# Shaping an antibody against a Citrobacter DUF1883 protein

Our target is a DUF1883 domain-containing protein from Citrobacter: MSHIHSREHMDDGNVVTVQCSHQINVLLMDDSNYSSYKRGGRCTYYGGFYERFPANIAVPHSGFWNVVLALPAGHRANIRYSINVI

Our starting antibody Fv, numbered sequentially along each chain: VH: QVQLQESGPGLVKPSETLSVTCTVSGGFVILRISLFGWIRQPPGKGLEWIGSIDNFGRAYYNPSLKSRVTISVDTSKNQFSLKLSSVTAADTAVYYCARREAGSPGIVEFGGGEYFDHWGQGTLVTVSS VL: DIQMTQSPSTLSASVGDSVTITCRASQSISNYLAWYQQKPGKAPKLLIYKASSLESGVPSRFSGSGSGTEFTLTISSLQPDDFATYYCQQYYSKTSTFGQGTKLEIK

The predicted pose of the binder on its target:
């Protein structure tokens, strides 16, 4: 249900870099796909489940992008994380 | 390799709750699964999808069963479970658990049904007085 | 809710034949269709996903085609091991459905 969310403008050629204390889903979505994600609908995202960090996701094209960090189902934890765009 | 093993009661009385558990073993168990599903098959009949639960904890149920079915995950035991309430003889079936393996990070379509690339062997549950 | 109708219900054929099994959806499901093989007393086995993609380890004599509402599974040059029941599954919707099955019997 709950997830960490950050939205910001990114340029083609940028890379989203995530550090996290726990294995976690790291997802990058445009606005329309993020809306679908929140509704539980079909969406396309870049990324997936990361077991090792940093997690690096190339920005597909310029625009506003949503970064989501979500623990797998049934997991709860206080996580430490950072999200950077370089 | 990931293995799926169903465990069920064998026999359940009418009006009671049917409970089946699927234990996941082998390697990176529940973390490497994008979708768990429950499918049943009455003896001599076809497959019926009961419901699924995704890696984000969202559950989806067959509308004909939705009022009676619950699917859950217990990550501490590497298990996902099916409960079906108020059973009748029509609920006699082999109950299968199945999964769709999560791929490596990349471009992913998500948020709906999935196909099932791995199935348990099934467990027969009979509803009888 | 999306209904899946398979035809035929039963199909008789000989080793070496080529057969086609059809699955129709009550509404468009794009290419979100899978095919499974099931032998008596065994769990279903995935053959095809995304209508036409062959699962790893499945012989190339199995092929799938179609999109939208009509899909086919073709088995060329039937082998003894291919005599089984086949199911299609739509996974376009959150609420998935299977076809009723097609039993492929030895003639």
């Amino acid at each position: 249900m709950s997830h960490i969310h950050s939205r910001e403008h990114m340029d083609d050629g940028n890379v989203v870099t995530v550090q996290c204390s726990h294995q976690i889903n790291v997802l990058l979505m445009d606005d329309s796909n993020y809306s679908s994600y929140k509704r539980g609908g079909r969406c396309t995202y870049y990324g997936g489940f990361y077991e090792r960090f940093p997690a690096n996701i190339a920005v597909p094209h310029s625009g506003f992008w949503n970064v989501v960090l979500a623990l797998p189902a049934g997991h709860r934890a206080n996580i430490r994380y950072s999200i950077n765009v370089i | 390799q990931v293995q799926l093993q169903e465990s069920g009661p064998g026999l359940v009385k009418p009006s009671e709750t049917l409970s089946v558990t699927c234990t996941v073993s082998g390697g990176f168990v529940i973390l490497r699964i994008s979708l768990f599903g429950w499918i049943r098959q009455p003896p001599g009949k076809g497959l019926e999808w009961i419901g699924s639960i995704d890696n984000f904890g969202r559950a989806y149920y067959n509308p004909s069963l939705k009022s009676r079915v619950t699917i859950s995950v217990d990550t501490s035991k590497n298990q996902f479970s099916l409960k079906l309430s108020s059973v009748t003889a029509a609920d006699t079936a082999v109950y299968y658990c199945a999964r769709r393996e999560a791929g490596s990070p990349g471009i992913v379509e998500f948020g709906g049904g999935e196909y099932f690339d791995h199935w348990g062997q099934g467990t027969l549950v009979t509803v009888s007085s | 809710d999306i209904q899946m109708t398979q035809s035929p219900s039963t199909l008789s054929a000989s080793v070496g034949d080529s057969v086609t099994i059809t699955c129709r959806a009550s509404q468009s499901i794009s290419n979100y269709l899978a095919w499974y093989q099931q032998k008596p007393g065994k769990a279903p086995k995935l053959l095809i996903y995304k209508a036409s993609s062959l699962e790893s380890g499945v012989p190339s004599r199995f092929s799938g085609s179609g999109s939208g509402t009509e899909f086919t599974l073709t088995i060329s040059s039937l082998q003894p091991d291919d005599f089984a029941t086949y199911y299609c599954q739509q996974y376009y919707s959150k609420t998935s459905t299977f076809g009723q099955g097609t039993k492929l019997e030895i003639k």

Every structure and binding outcome here comes from computation, not measurement.

## Step 1: Heavy-chain F56I, P105L and I107K

Benchmarked against the starting design, the variant with heavy-chain F56I, P105L and I107K ranks lower for predicted binding. Beforehand, F56 rests against target N25, L27 and Y37, P105 against target G47 and Y50, and I107 against target Y46. The variant cannot be placed reliably, so we have no new contacts to compare. The starting design remains the current lead.

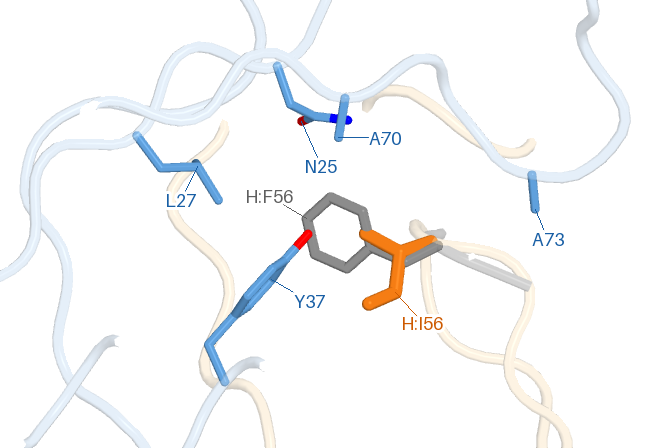
Heavy-chain F56I overlaid on the earlier pose, with the old side chain gray, the new one orange, and target N25, L27, Y37, A70 and A73 blue. The close-ups each come from a single predicted structure, whose polar contacts are dashed; the text follows the consensus of the predictions, so the two can differ.

## Step 2: Heavy-chain P105G

With heavy-chain P105G in place, the binder is predicted to far outbind the current lead. This CDR-H3 proline lies against target G47 and Y50, whereas glycine makes a backbone-to-backbone hydrogen bond with G47. Removing proline's rigid ring plausibly lets the loop settle along the target's strand. Elsewhere, heavy-chain F28 gains contact with target Q23, F49 and E51, while heavy-chain F56 and R58 give up some contacts. We keep P105G.

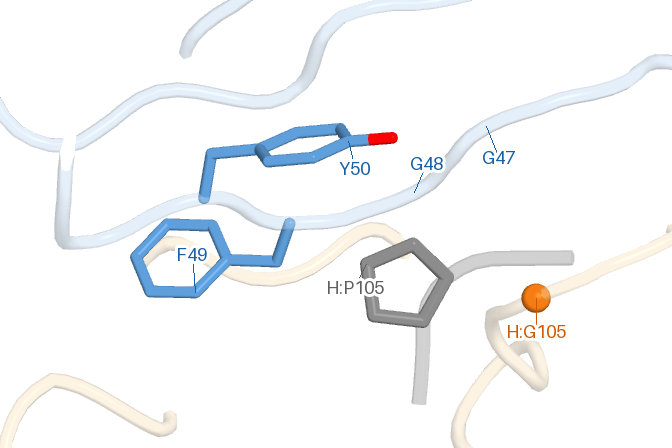
Heavy-chain P105G beside target G47, G48, F49 and Y50.

## Step 3: Heavy-chain I107L

With heavy-chain I107L, the modelled binder holds the target about as tightly as the current lead does. Isoleucine touches target T44 and Y46, and leucine only Y46, so either aliphatic shape seems adequate beside that ring. The lead stays.

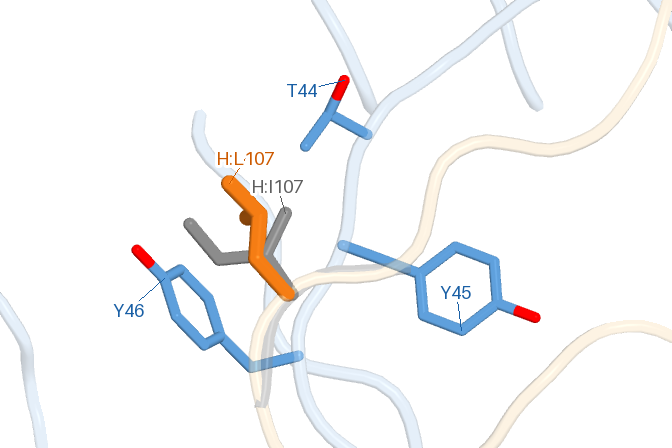
Heavy-chain I107L beside target T44, Y45 and Y46.

## Step 4: Heavy-chain Y60H, G105I and I107L

For heavy-chain Y60H, G105I and I107L together, the predicted change in binding is an increase. I105 trades glycine's hydrogen bond for packing along target G47, G48, F49 and Y50. L107 keeps target T44 and Y46, and position 60 makes no lasting contact either way. Heavy-chain F56 also shifts from target Y37 to A70, L71 and P72. Hydrophobic burial at 105 is a tempting explanation, but nothing isolates it. All three mutations go forward.

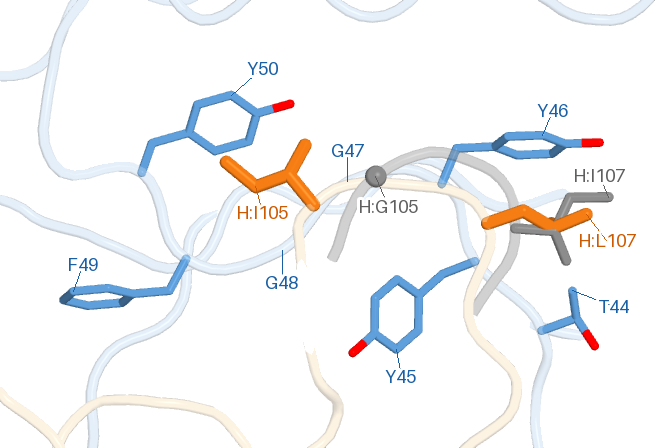
Heavy-chain G105I and I107L along target T44 through Y50.

## Step 5: Heavy-chain V29S, S104P and G113N

Set against the current lead, the heavy-chain V29S, S104P and G113N variant ranks higher for computed binding. The contacts don't tell us why. Position 29 still has no steady partner, 104 still grazes target G47, and the backbone at 113 still hydrogen-bonds to target R42. Heavy-chain I33 even loses a hydrogen bond to target N25. This trio joins the lead.

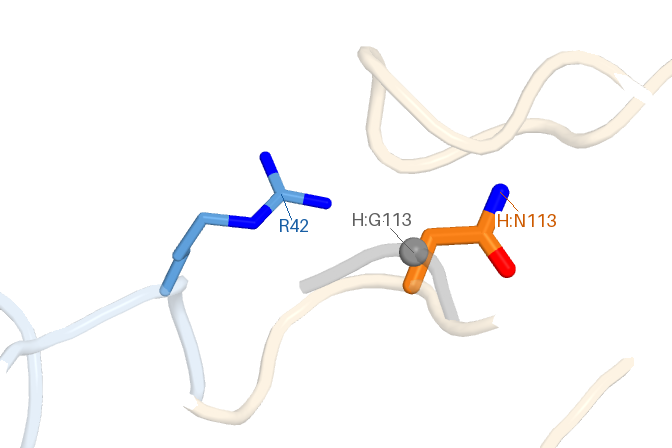
Heavy-chain G113N beside target R42.

## Step 6: Heavy-chain I105F, G106I and E109D

With heavy-chain I105F, G106I and E109D in place, the binder is expected to fall far short of the current lead. F105 gains a backbone hydrogen bond with target G47 but loses target Y50, and D109 adds a salt bridge to target R42. Position 106 gives up its own backbone bond with target G47 and merely brushes Y46. A branched side chain there may disturb the backbone pairing, though the effects are entangled. We keep none.

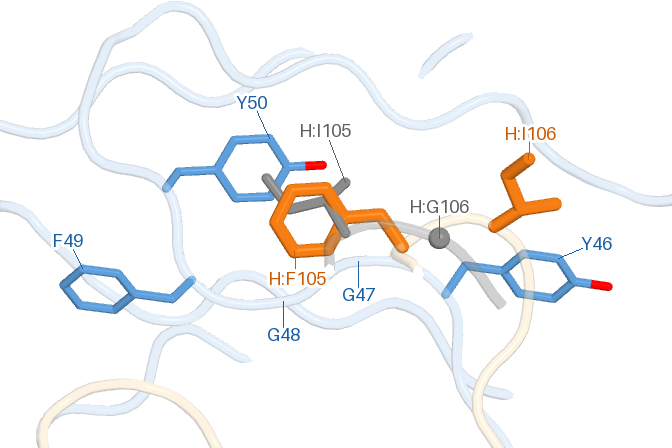
Heavy-chain I105F and G106I along target Y46 through Y50.

## Step 7: Heavy-chain G106F

With heavy-chain G106F alone, the binder is predicted to bind much less tightly. The backbone bond with target G47 survives, but the ring finds no new partner, and heavy-chain F28 loses target Q23 and F49. Both replacements at 106 suggest that the loop needs glycine's small size or backbone freedom. Glycine stays.

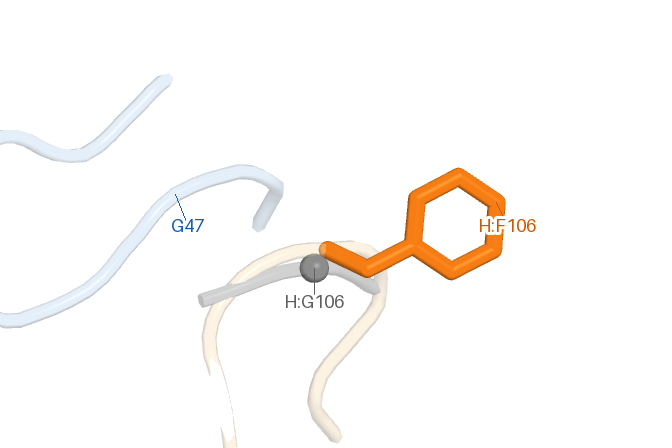
Heavy-chain G106F beside target G47.

## Step 8: Heavy-chain A102L and G112L, light-chain Y91L

For heavy-chain A102L and G112L with light-chain Y91L, the computed effect on binding is a large decrease. Heavy-chain L112 leans on target G40, where glycine makes a backbone hydrogen bond. Heavy-chain 102 still skims target Y45, and light-chain 91 keeps its backbone bond to target R42. The lost bond may matter, but any of the three mutations could contribute. The lead is unchanged.

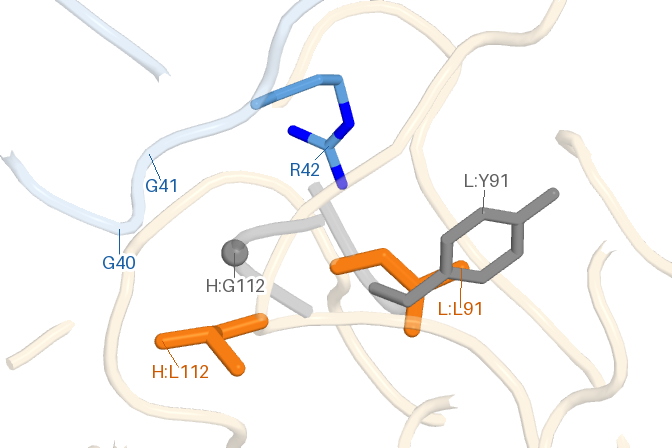
Heavy-chain G112L and light-chain Y91L near target G40, G41 and R42.

## Step 9: Light-chain Y91M

Benchmarked against the current lead, light-chain Y91M ranks far lower for predicted binding. This CDR-L3 residue reaches target R42 through its backbone, and methionine preserves that bond. Yet heavy-chain F28 loses target Q23 and F49, heavy-chain L31 loses its hydrogen bond to target N25, and heavy-chain F56 picks up target N25, L27 and Y37. Perhaps the tyrosine ring helps position the binding loops. We retain it.

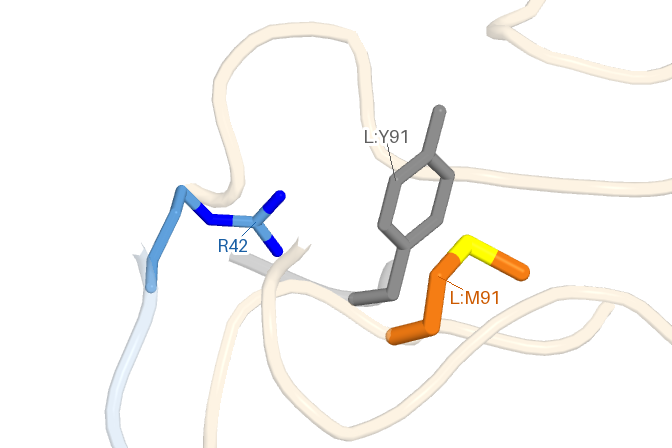
Light-chain Y91M beside target R42.

## Step 10: Heavy-chain F28H and L107V, light-chain Y91K

With heavy-chain F28H and L107V and light-chain Y91K in place, the binder is predicted to underperform the current lead by a wide margin. The original residues meet target Q23 and F49, T44 and Y46, and R42, respectively. The variant's placement is too uncertain to read. Step 9 makes the missing tyrosine a suspect without clearing the other mutations, and we drop all three.

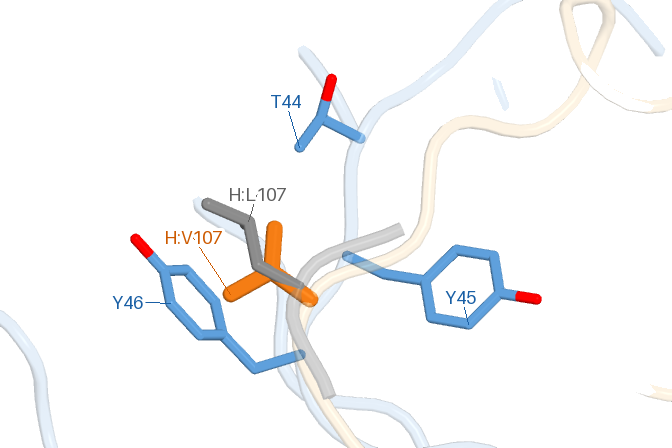
Heavy-chain L107V with target T44, Y45 and Y46.

## Step 11: Heavy-chain F28T, I33S and R58Y

With heavy-chain F28T, I33S and R58Y, the modelled binder grips less tightly. In CDR-H2, Y58 keeps arginine's links to target Y37 and G40 and adds target M1 and K38. In CDR-H1, however, T28 lets go of target Q23 and F49, and S33 abandons target N25, L27 and Y45. Small polar side chains probably cannot cover that partly hydrophobic surface, though we can't apportion the loss. The lead stands.

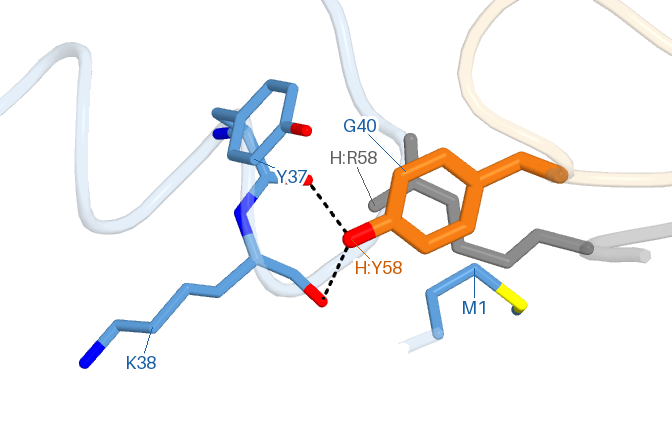
Heavy-chain R58Y among target M1, Y37, K38 and G40.

## Step 12: Heavy-chain R58S and V108Y, light-chain Y91T

For heavy-chain R58S and V108Y with light-chain Y91T, predicted binding drops sharply. Heavy-chain S58 loses arginine's hydrogen bond to the target Y37 backbone and its contact with G40, presumably for lack of reach. Light-chain T91 loses target R42. Heavy-chain Y108 preserves both valine's backbone bond and its packing with target Y45, so suspicion falls more on the other two. Nothing goes forward.

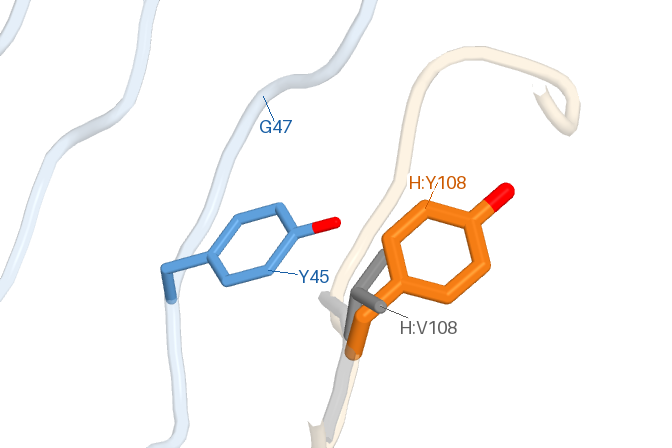
Heavy-chain V108Y beside target Y45 and G47.

## Step 13: Heavy-chain L107I

Compared with the current lead, heavy-chain L107I ranks about equally for computed binding. Isoleucine keeps target Y46 and drops T44. Notice that heavy-chain F28 loses target Q23 and F49 here too, so that loss alone is unlikely to explain the earlier large drops. We stay with leucine.

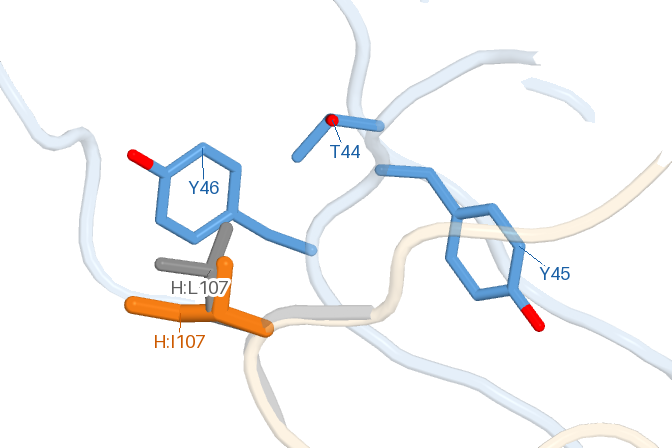
Heavy-chain L107I beside target T44, Y45 and Y46.

## Step 14: Heavy-chain L31I, L107Y and V108G

With heavy-chain L31I, L107Y and V108G in place, the binder is expected to trail far behind the current lead. I31 keeps target F49 and P72 but loses H75 and the hydrogen bond to N25. Y107 still covers target T44 and Y46. G108 keeps its backbone bond with target Y45 but has no side chain to lay against it. Thinner packing at 31 and 108 is a plausible cause. We keep the lead.

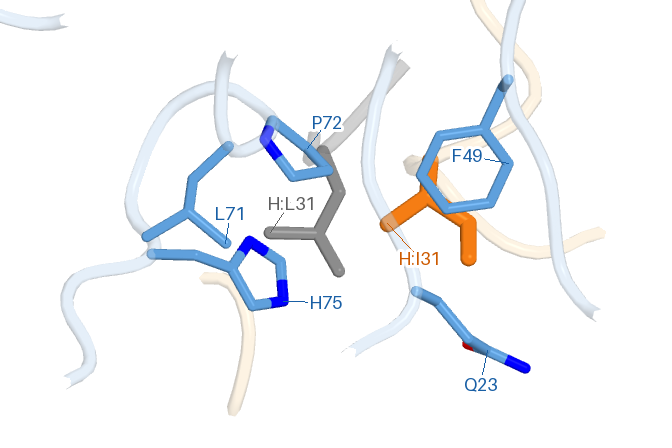
Heavy-chain L31I among target Q23, F49, L71, P72 and H75.

## Step 15: Heavy-chain F28W

With heavy-chain F28W, the binder is predicted to bind about as tightly as before. Phenylalanine touches target Q23 and F49, while tryptophan makes no lasting contact, which again suggests that this packing is dispensable. Phenylalanine remains.

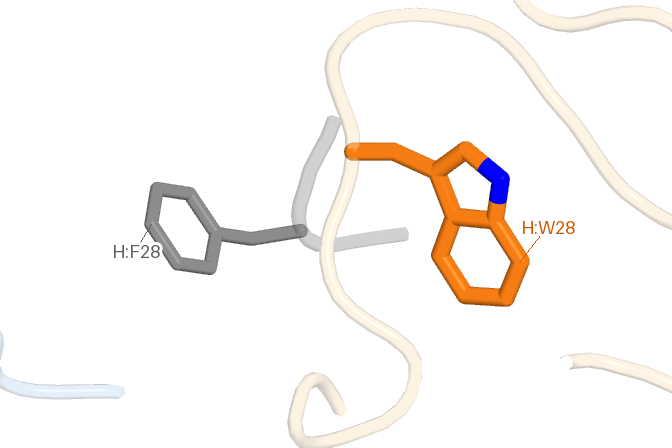
Heavy-chain F28W, with the old binder overlaid on the new pose and no target residue near enough to draw.

## Step 16: Heavy-chain A102W

For heavy-chain A102W, the computed change in binding is a large decrease. Both residues only graze target Y45, and the one loss is the familiar heavy-chain F28 packing, so the contacts explain little. The bulky indole may crowd CDR-H3 itself. Alanine stays.

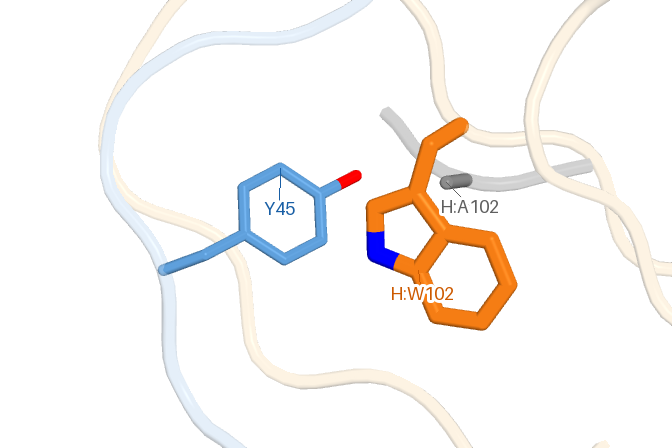
Heavy-chain A102W beside target Y45.

## What this target wants from a binder

The best design is the lead from step 5, which ranks far above the start for predicted binding. It differs from the start by heavy-chain V29S, Y60H, S104P, P105I, I107L and G113N.

Here is its sequence: VH: QVQLQESGPGLVKPSETLSVTCTVSGGFSILRISLFGWIRQPPGKGLEWIGSIDNFGRAHYNPSLKSRVTISVDTSKNQFSLKLSSVTAADTAVYYCARREAGPIGLVEFGGNEYFDHWGQGTLVTVSS VL: DIQMTQSPSTLSASVGDSVTITCRASQSISNYLAWYQQKPGKAPKLLIYKASSLESGVPSRFSGSGSGTEFTLTISSLQPDDFATYYCQQYYSKTSTFGQGTKLEIK

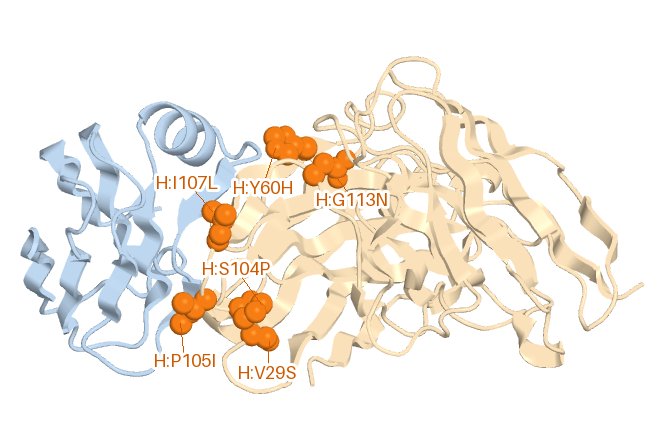
The final complex, with the target pale blue, the binder pale orange and the side chains that differ from the start as orange spheres.

The predictions favor a CDR-H3 that pairs with the target's backbone, with heavy-chain G106, V108, F110 and G112 bonding to target G47, Y45, C43 and G40, respectively. Along that heavy-chain loop, they favor replacing proline at 105, where the best design has isoleucine, and keeping glycine at 106. Leucine and isoleucine serve about equally at 107.

Around this core, the favored model sets hydrophobic heavy-chain L31, I33 and F56 against a target surface that includes L27, Y45, F49 and P72. Heavy-chain R32 forms a salt bridge with target E51, and heavy-chain R58 reaches the target Y37 backbone. Light-chain Y32, Y91 and Y92 gather around target R42.

The predictions argue against bulk at heavy-chain 102 and 106 and against replacing light-chain Y91, even though these residues meet the target only lightly or through backbone. Less certainly, because those mutations come in groups, they also disfavor shrinking heavy-chain I33, R58 or V108 and enlarging heavy-chain G112.